Side-chain edits in a minibinder against a YCII-related protein

The target is a YCII-related domain-containing protein from Actinomycetes.

Target sequence: MSHFVYKLVPPRPTFGPGDMSDDEAAVMGRHGAYWSGLLADGTAVVFGPVVDPAGNWGLGIVRADCEDEVRAISAADPAITSGLARVEILPMPVGIGRD

Starting binder: MTIREIARLIANYVLDLYRRIGYKDPISKPLRKGVIGYFENLKANPRIYKKYRKDIEKEAERFERELEKIKNQ

This is the structural model for those sequences.
Amino acid sequence: MSHFVYKLVPPRPTFGPGDMSDDEAAVMGRHGAYWSGLLADGTAVVFGPVVDPAGNWGLGIVRADCEDEVRAISAADPAITSGLARVEILPMPVGIGRD
Amino acid sequence: MTIREIARLIANYVLDLYRRIGYKDPISKPLRKGVIGYFENLKANPRIYKKYRKDIEKEAERFERELEKIKNQ
């Protein structure tokens, strides 16, 4: 079982609490519920927004055997399926963390 | 970490944001809609809903109660 970085790239650099339409915010609510499930079942190690001067983005660290499993996760992610955001998946073959 | 604990952390994050910035249009309306959508989607997941229905409803009610206090300050 390996780890992967899941970077959620928002539609624009200013996207966030001060810059969302009602529909965009609803998608982010669905996205949060999806990732809450992933965290609760142990698939996700951590997820949340990253504060970045170049524009905030979303981070998830997931456990998976291969990149295709992470691609399957993204295919069910409301932020991706709605077209709101795109994903960048990077391998993290050695993840050292707490239990 | 249980869904109840996760939902509480997410709700608290949004409530803390409202406490810092106040309840203001246009920011507040989309953000509230997102949290409502979050809870509705937790309820719609059968694996989560069967086990945690009461906890999810309780956290959703708490969020709205705390938000009403913020709106009225």
């Amino acid at each position: 079982m390996s780890h992967f970085v899941y970077k959620l790239v928002p539609p624009r650099p200013t996207f966030g609490p001060g810059d969302m339409s009602d529909d965009e915010a609803a998608v982010m609510g669905r996205h949060g519920a999806y990732w809450s499930g992933l965290l609760a079942d142990g698939t996700a190690v951590v997820f949340g927004p990253v504060v970045d001067p170049a524009g905030n983005w979303g981070l998830g660290i997931v456990r998976a055997d291969c990149e295709d499993e992470v691609r399957a996760i993204s295919a069910a992610d409301p932020a991706i399926t709605s077209g709101l955001a795109r994903v960048e998946i990077l391998p993290m073959p050695v993840g050292i963390g707490r239990d | 970490m249980t869904i109840r604990e996760i939902a509480r952390l997410i709700a608290n994050y949004v409530l803390d944001l409202y406490r810092r910035i106040g309840y203001k249009d246009p920011i507040s309306k989309p953000l509230r809609k997102g949290v409502i959508g979050y809870f509705e989607n937790l309820k719609a997941n059968p694996r989560i809903y069967k086990k945690y229905r009461k906890d999810i409803e309780k956290e959703a009610e708490r969020f709205e109660r705390e938000l009403e206090k913020i709106k009225n300050q």

All structures and binding changes described here are predictions from a computational model, not measurements.

1. Problem: Ile6, in the binder's first helix, rests against the target's Ser36, Leu39 and Ala40. Is the I6L variant predicted to bind worse than the starting design, our baseline? Solution: Yes, far worse. The model can no longer place the binder reliably. Leucine matches isoleucine in size, so the branching of the side chain probably matters.

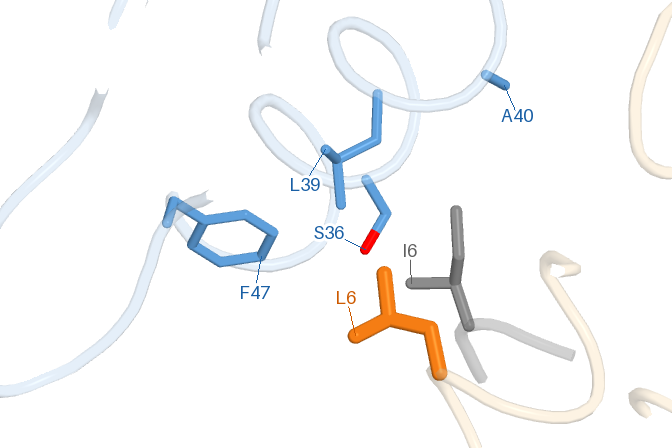
I6L beside target Ser36, Leu39, Ala40 and Phe47, with the old side chain gray, the new one orange and target residues blue. Throughout, dashed lines are the polar contacts of just the one model drawn; some don't hold up in repeat predictions, and the text doesn't count them.

2. Problem: Tyr38, in the binder's second helix, lies across target Gly29, Gly32, Ala33 and Ser36 and hydrogen-bonds to that serine. If Y38H were the only difference from the baseline, would predicted binding remain the same? Solution: No, it would decrease sharply. No dependable complex emerges. Histidine may be too short to cover these small residues and still reach the serine.

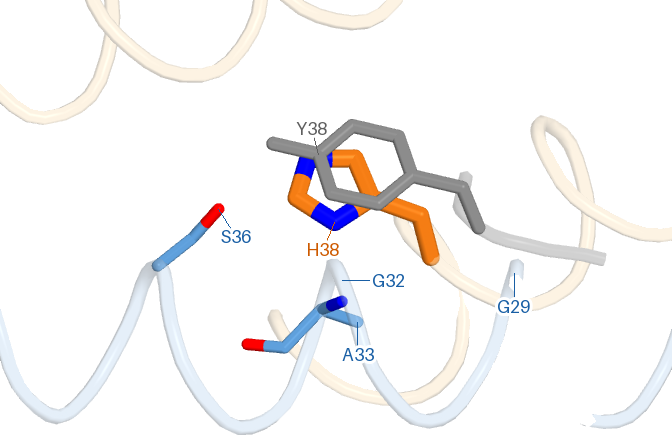
Y38H with target Gly29, Gly32, Ala33 and Ser36.

3. Problem: I6M puts methionine in place of the isoleucine touching target Ser36, Leu39 and Ala40. Does the modelled variant still hold on as well as before? Solution: No, it holds on far less well. Its placement becomes uncertain. As with leucine, being hydrophobic seems insufficient without isoleucine's compact shape.

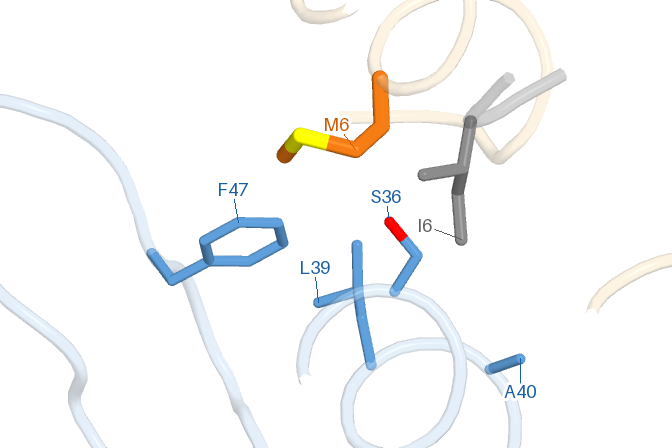
I6M with target Ser36, Leu39, Ala40 and Phe47.

4. Problem: Asn41, in the binder's second helix, contacts target Arg30. Does the N41I variant lose or gain predicted affinity relative to the baseline? Solution: It loses a great deal. The model finds no trustworthy arrangement of the two proteins. A branched, nonpolar side chain may crowd the target helix around the arginine.

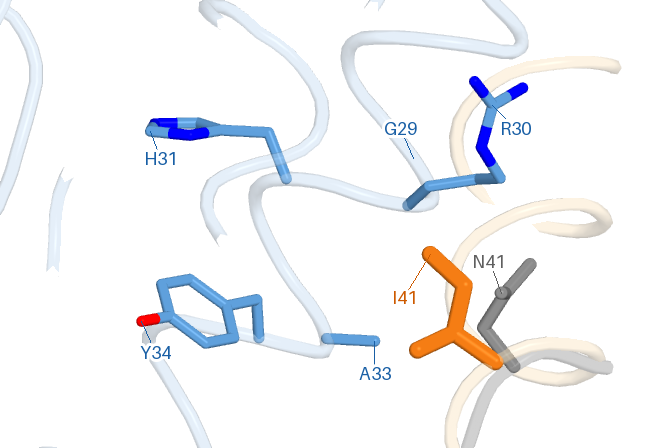
N41I, laid onto the baseline's pose, near target Gly29, Arg30, His31, Ala33 and Tyr34.

5. Problem: Leu31, in the binder's second helix, touches Pro17 in a target loop. How does computed binding shift, if at all, with L31F? Solution: It shifts steeply downward. The phenylalanine keeps target Pro17 and adds Met20, but binder Pro30 loses target Ser21. The larger ring may disturb the fit along the loop, outweighing its added contact.

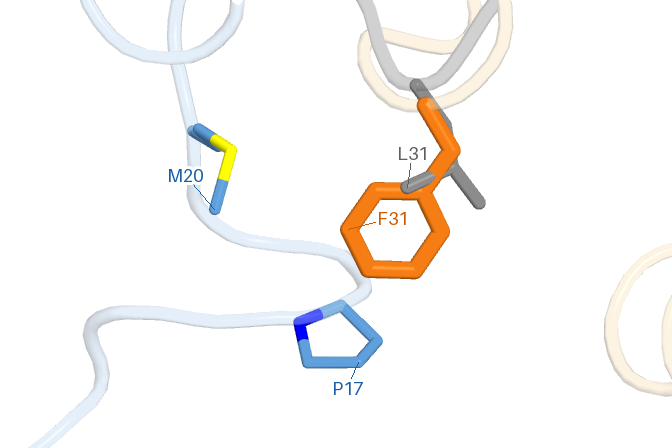
L31F with target Pro17 and Met20.

6. Problem: L31I swaps the same leucine, next to target Pro17, for its isomer. Is this variant expected to bind worse? Solution: Yes, much worse. The binder has no well-defined position on the target. Branching next to the backbone may suit this helical site poorly, even at equal volume.

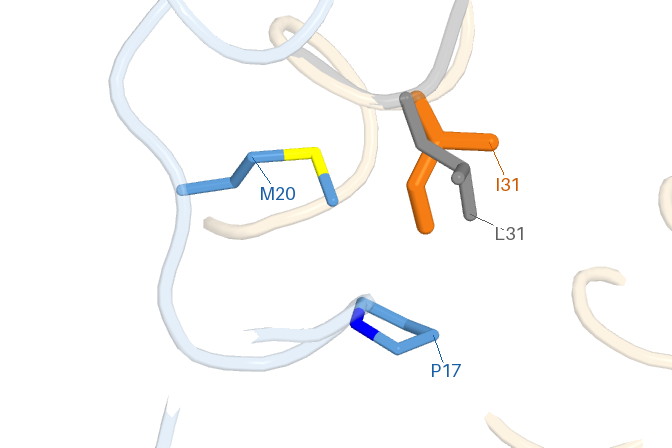
L31I with target Pro17 and Met20.

7. Problem: Asp55, in the binder's third helix, has no lasting contact with the target. If D55Q were the only edit, would predicted binding remain the same? Solution: Yes, about the same, and the edit is not kept. The glutamine also stays out of the interface. Elsewhere, binder Lys29 replaces Lys33 in a salt bridge to target Asp22, and binder Ile3 loses target Ala40, apparently with little net effect.

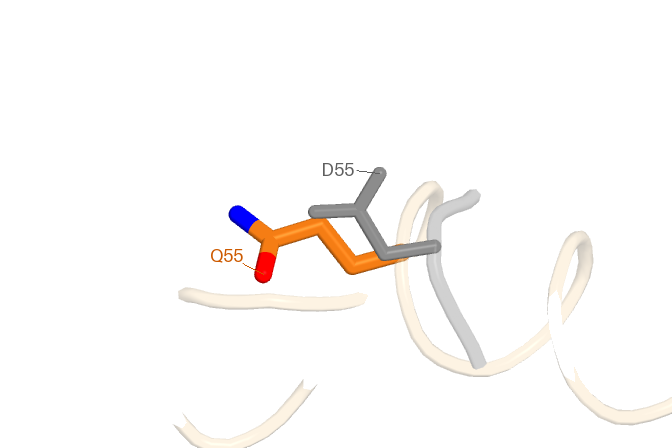
D55Q, with no target residue close enough to draw.

8. Problem: Y38Q removes the tyrosine that covers target Gly29, Gly32 and Ala33 and hydrogen-bonds to Ser36. Does the variant still hold on as well in the model? Solution: No, far less well. No reliable binding mode remains. Glutamine, like histidine, can form hydrogen bonds, which suggests that this flat patch also needs tyrosine's breadth and reach.

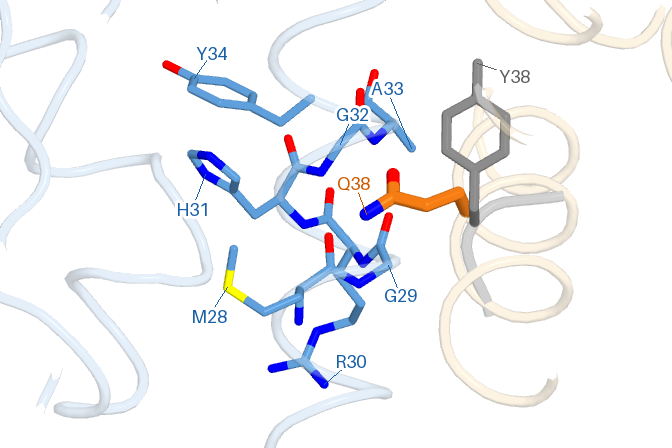
Y38Q, laid onto the baseline's pose, beside target Met28 through Tyr34.

9. Problem: L31V shortens the leucine that meets target Pro17. Does this variant lose or gain predicted affinity? Solution: It loses affinity. The valine makes no consistent target contact, although binder Ile27 now reaches that proline. Valine is probably too short, and since phenylalanine and isoleucine also fall behind, both size and shape seem to count.

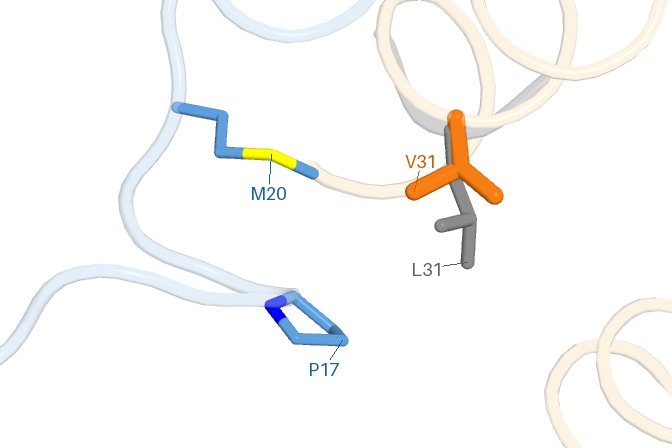
L31V with target Pro17 and Met20.

10. Problem: Pro30, early in the binder's second helix, sits against the target loop at Ser21. How does modelled binding shift with P30N? Solution: It shifts far downward. The model cannot settle on a complex. Proline's rigid ring may shape this end of the helix in a way that asparagine cannot.

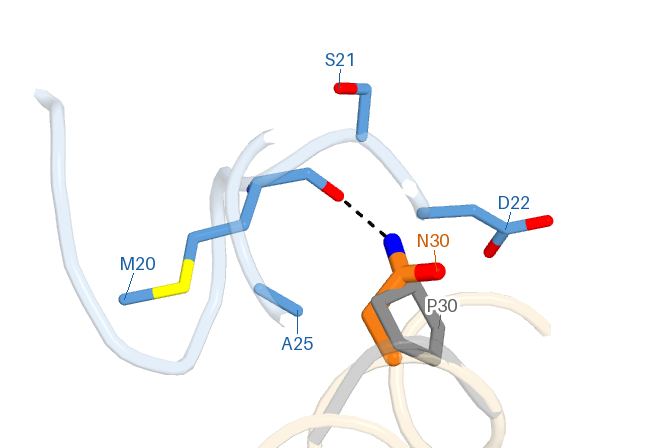
P30N with target Met20, Ser21, Asp22 and Ala25.

11. Problem: Gly34, in the binder's second helix, only grazes target Ala25, Ala26 and Gly29. Is the G34F variant predicted to bind worse? Solution: No, far better, and it becomes the baseline. The ring lies on target Ala25, Met28 and Gly29, probably filling space that glycine leaves empty. Binder Asn41 gains target Ala33, and binder Lys29 takes over the salt bridge to target Asp22 from Lys33. Binder Ile27 and Pro30 ease away from target Gly18 and Ser21, respectively.

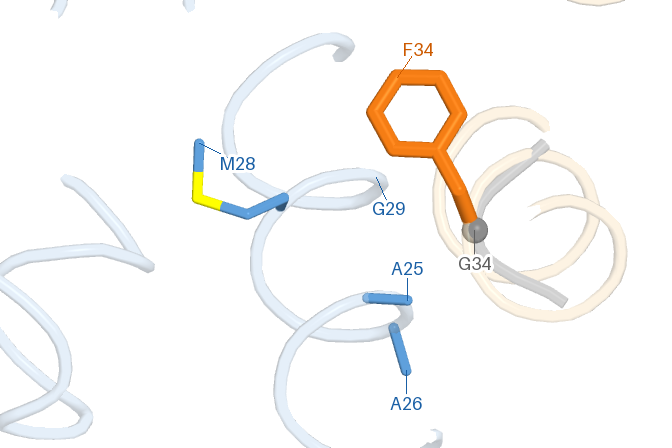
G34F with target Ala25, Ala26, Met28 and Gly29.

12. Problem: Binder Gly37, a turn further along, brushes target Ala26, Gly29 and Arg30. If G37H were the only difference from the new baseline, would computed binding remain the same? Solution: Yes, roughly, so glycine stays. The histidine settles against target Ala26 and Gly29, while binder Asn41 loses target Ala33. The gain and loss may cancel.

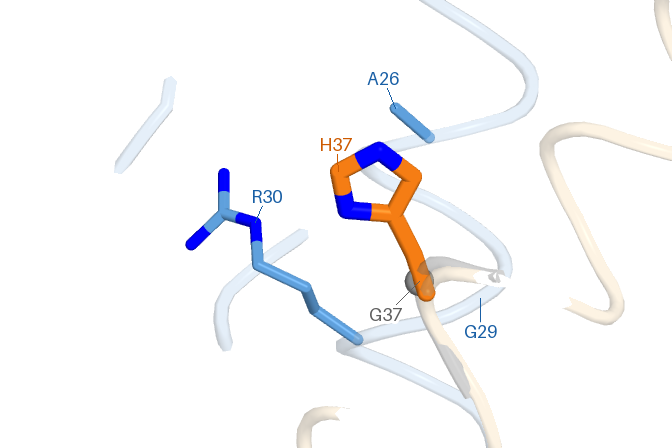
G37H with target Ala26, Gly29 and Arg30.

13. Problem: Binder Pro30 now only skims target Met20, Ser21, Asp22 and Ala25. Is the P30Y variant expected to hold on as well as the baseline? Solution: No, much less well. Its position on the target becomes doubtful. Tyrosine may be too bulky, but the similar result with asparagine points to a need for proline's backbone constraint.

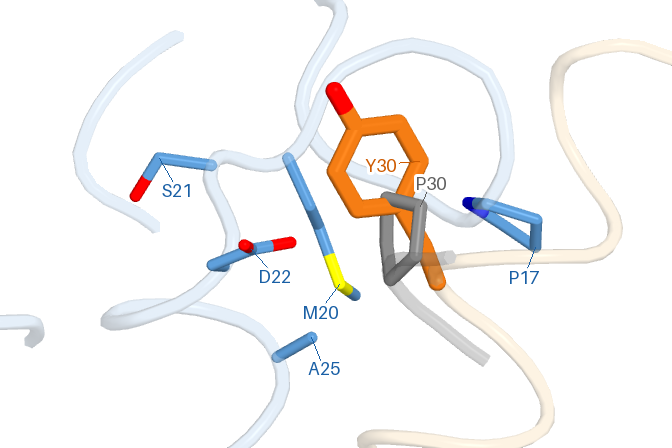
P30Y with target Pro17, Met20, Ser21, Asp22 and Ala25.

14. Problem: Binder Asn41 contacts target Arg30 and Ala33 in the baseline. Does the N41G variant lose or gain predicted affinity? Solution: It gains affinity, and the edit joins G34F in the baseline. Glycine makes only glancing contact with those residues. Removing the side chain may let the helices sit together more comfortably, which would also fit the poor result with isoleucine.

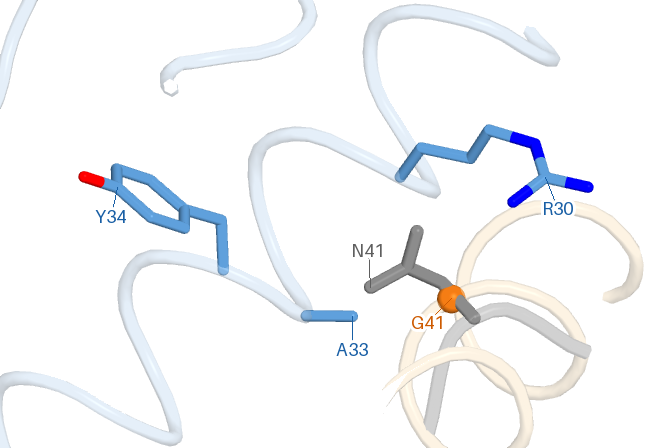
N41G with target Arg30, Ala33 and Tyr34.

15. Problem: Ile27, near the start of the binder's second helix, again touches target Gly18 in this baseline. How does predicted binding shift, if at all, with I27R? Solution: It shifts upward, and the edit is carried forward. The arginine keeps that contact and forms no salt bridge. Binder Pro30 regains target Ser21 and binder Lys33 reaches target Ala26, while binder Lys29 and Leu31 lose their packing against target Asp22 and Pro17, respectively. These mixed changes do not clearly explain the gain.

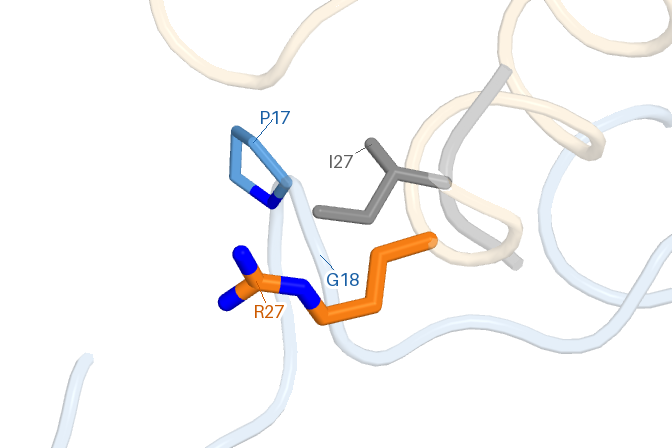
I27R with target Pro17 and Gly18.

16. Problem: Binder Phe34 covers target Ala25, Met28 and Gly29. Is the F34H variant going to bind worse in the model? Solution: No, about equally, and the baseline keeps phenylalanine. Histidine covers the same residues, though binder Lys33 loses target Ala26. A flat ring filling this space seems to matter more than strong hydrophobicity.

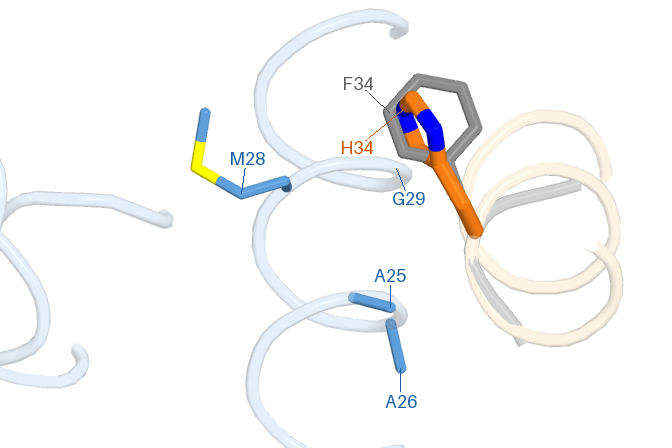
F34H with target Ala25, Ala26, Met28 and Gly29.

The best design overall is I27R/G34F/N41G, which has a confidently modelled interface and is predicted to bind far better than the start.

Final binder: MTIREIARLIANYVLDLYRRIGYKDPRSKPLRKFVIGYFEGLKANPRIYKKYRKDIEKEAERFERELEKIKNQ

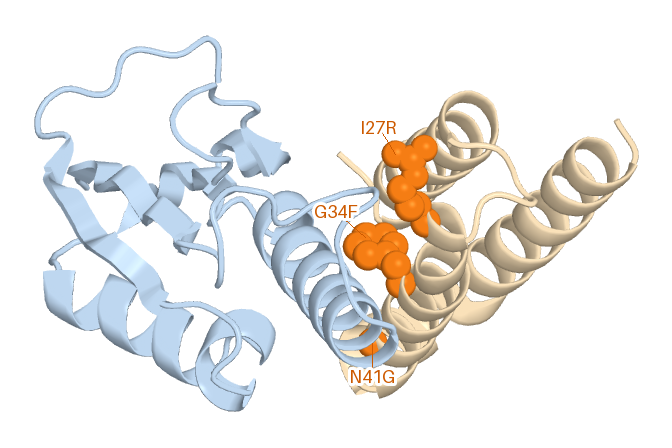
The whole final complex, with the target pale blue, the binder pale orange and the I27R/G34F/N41G edits as orange spheres.

The predictions favor a binder that lays rings over the small residues of the target's helix. Binder position 34 does well with phenylalanine or histidine against target Ala25, Met28 and Gly29. Position 38 prefers tyrosine, which spans target Gly29 to Ser36 and hydrogen-bonds to the serine. Position 6 prefers isoleucine against target Ser36, Leu39 and Ala40. Binder Ile3, Leu17, Lys33 and Leu42 also line the interface, but no alternatives are tested there.

Near the target's loop, the model favors arginine at binder position 27, proline at 30 and leucine at 31, even though that leucine loses its direct contact in the final design. Opposite target Arg30, it favors glycine at binder position 41. The edits to avoid, on these predictions, are isoleucine at 41, smaller polar replacements for binder Tyr38, the loss of binder Pro30, and seemingly conservative hydrophobic swaps at binder positions 6 and 31.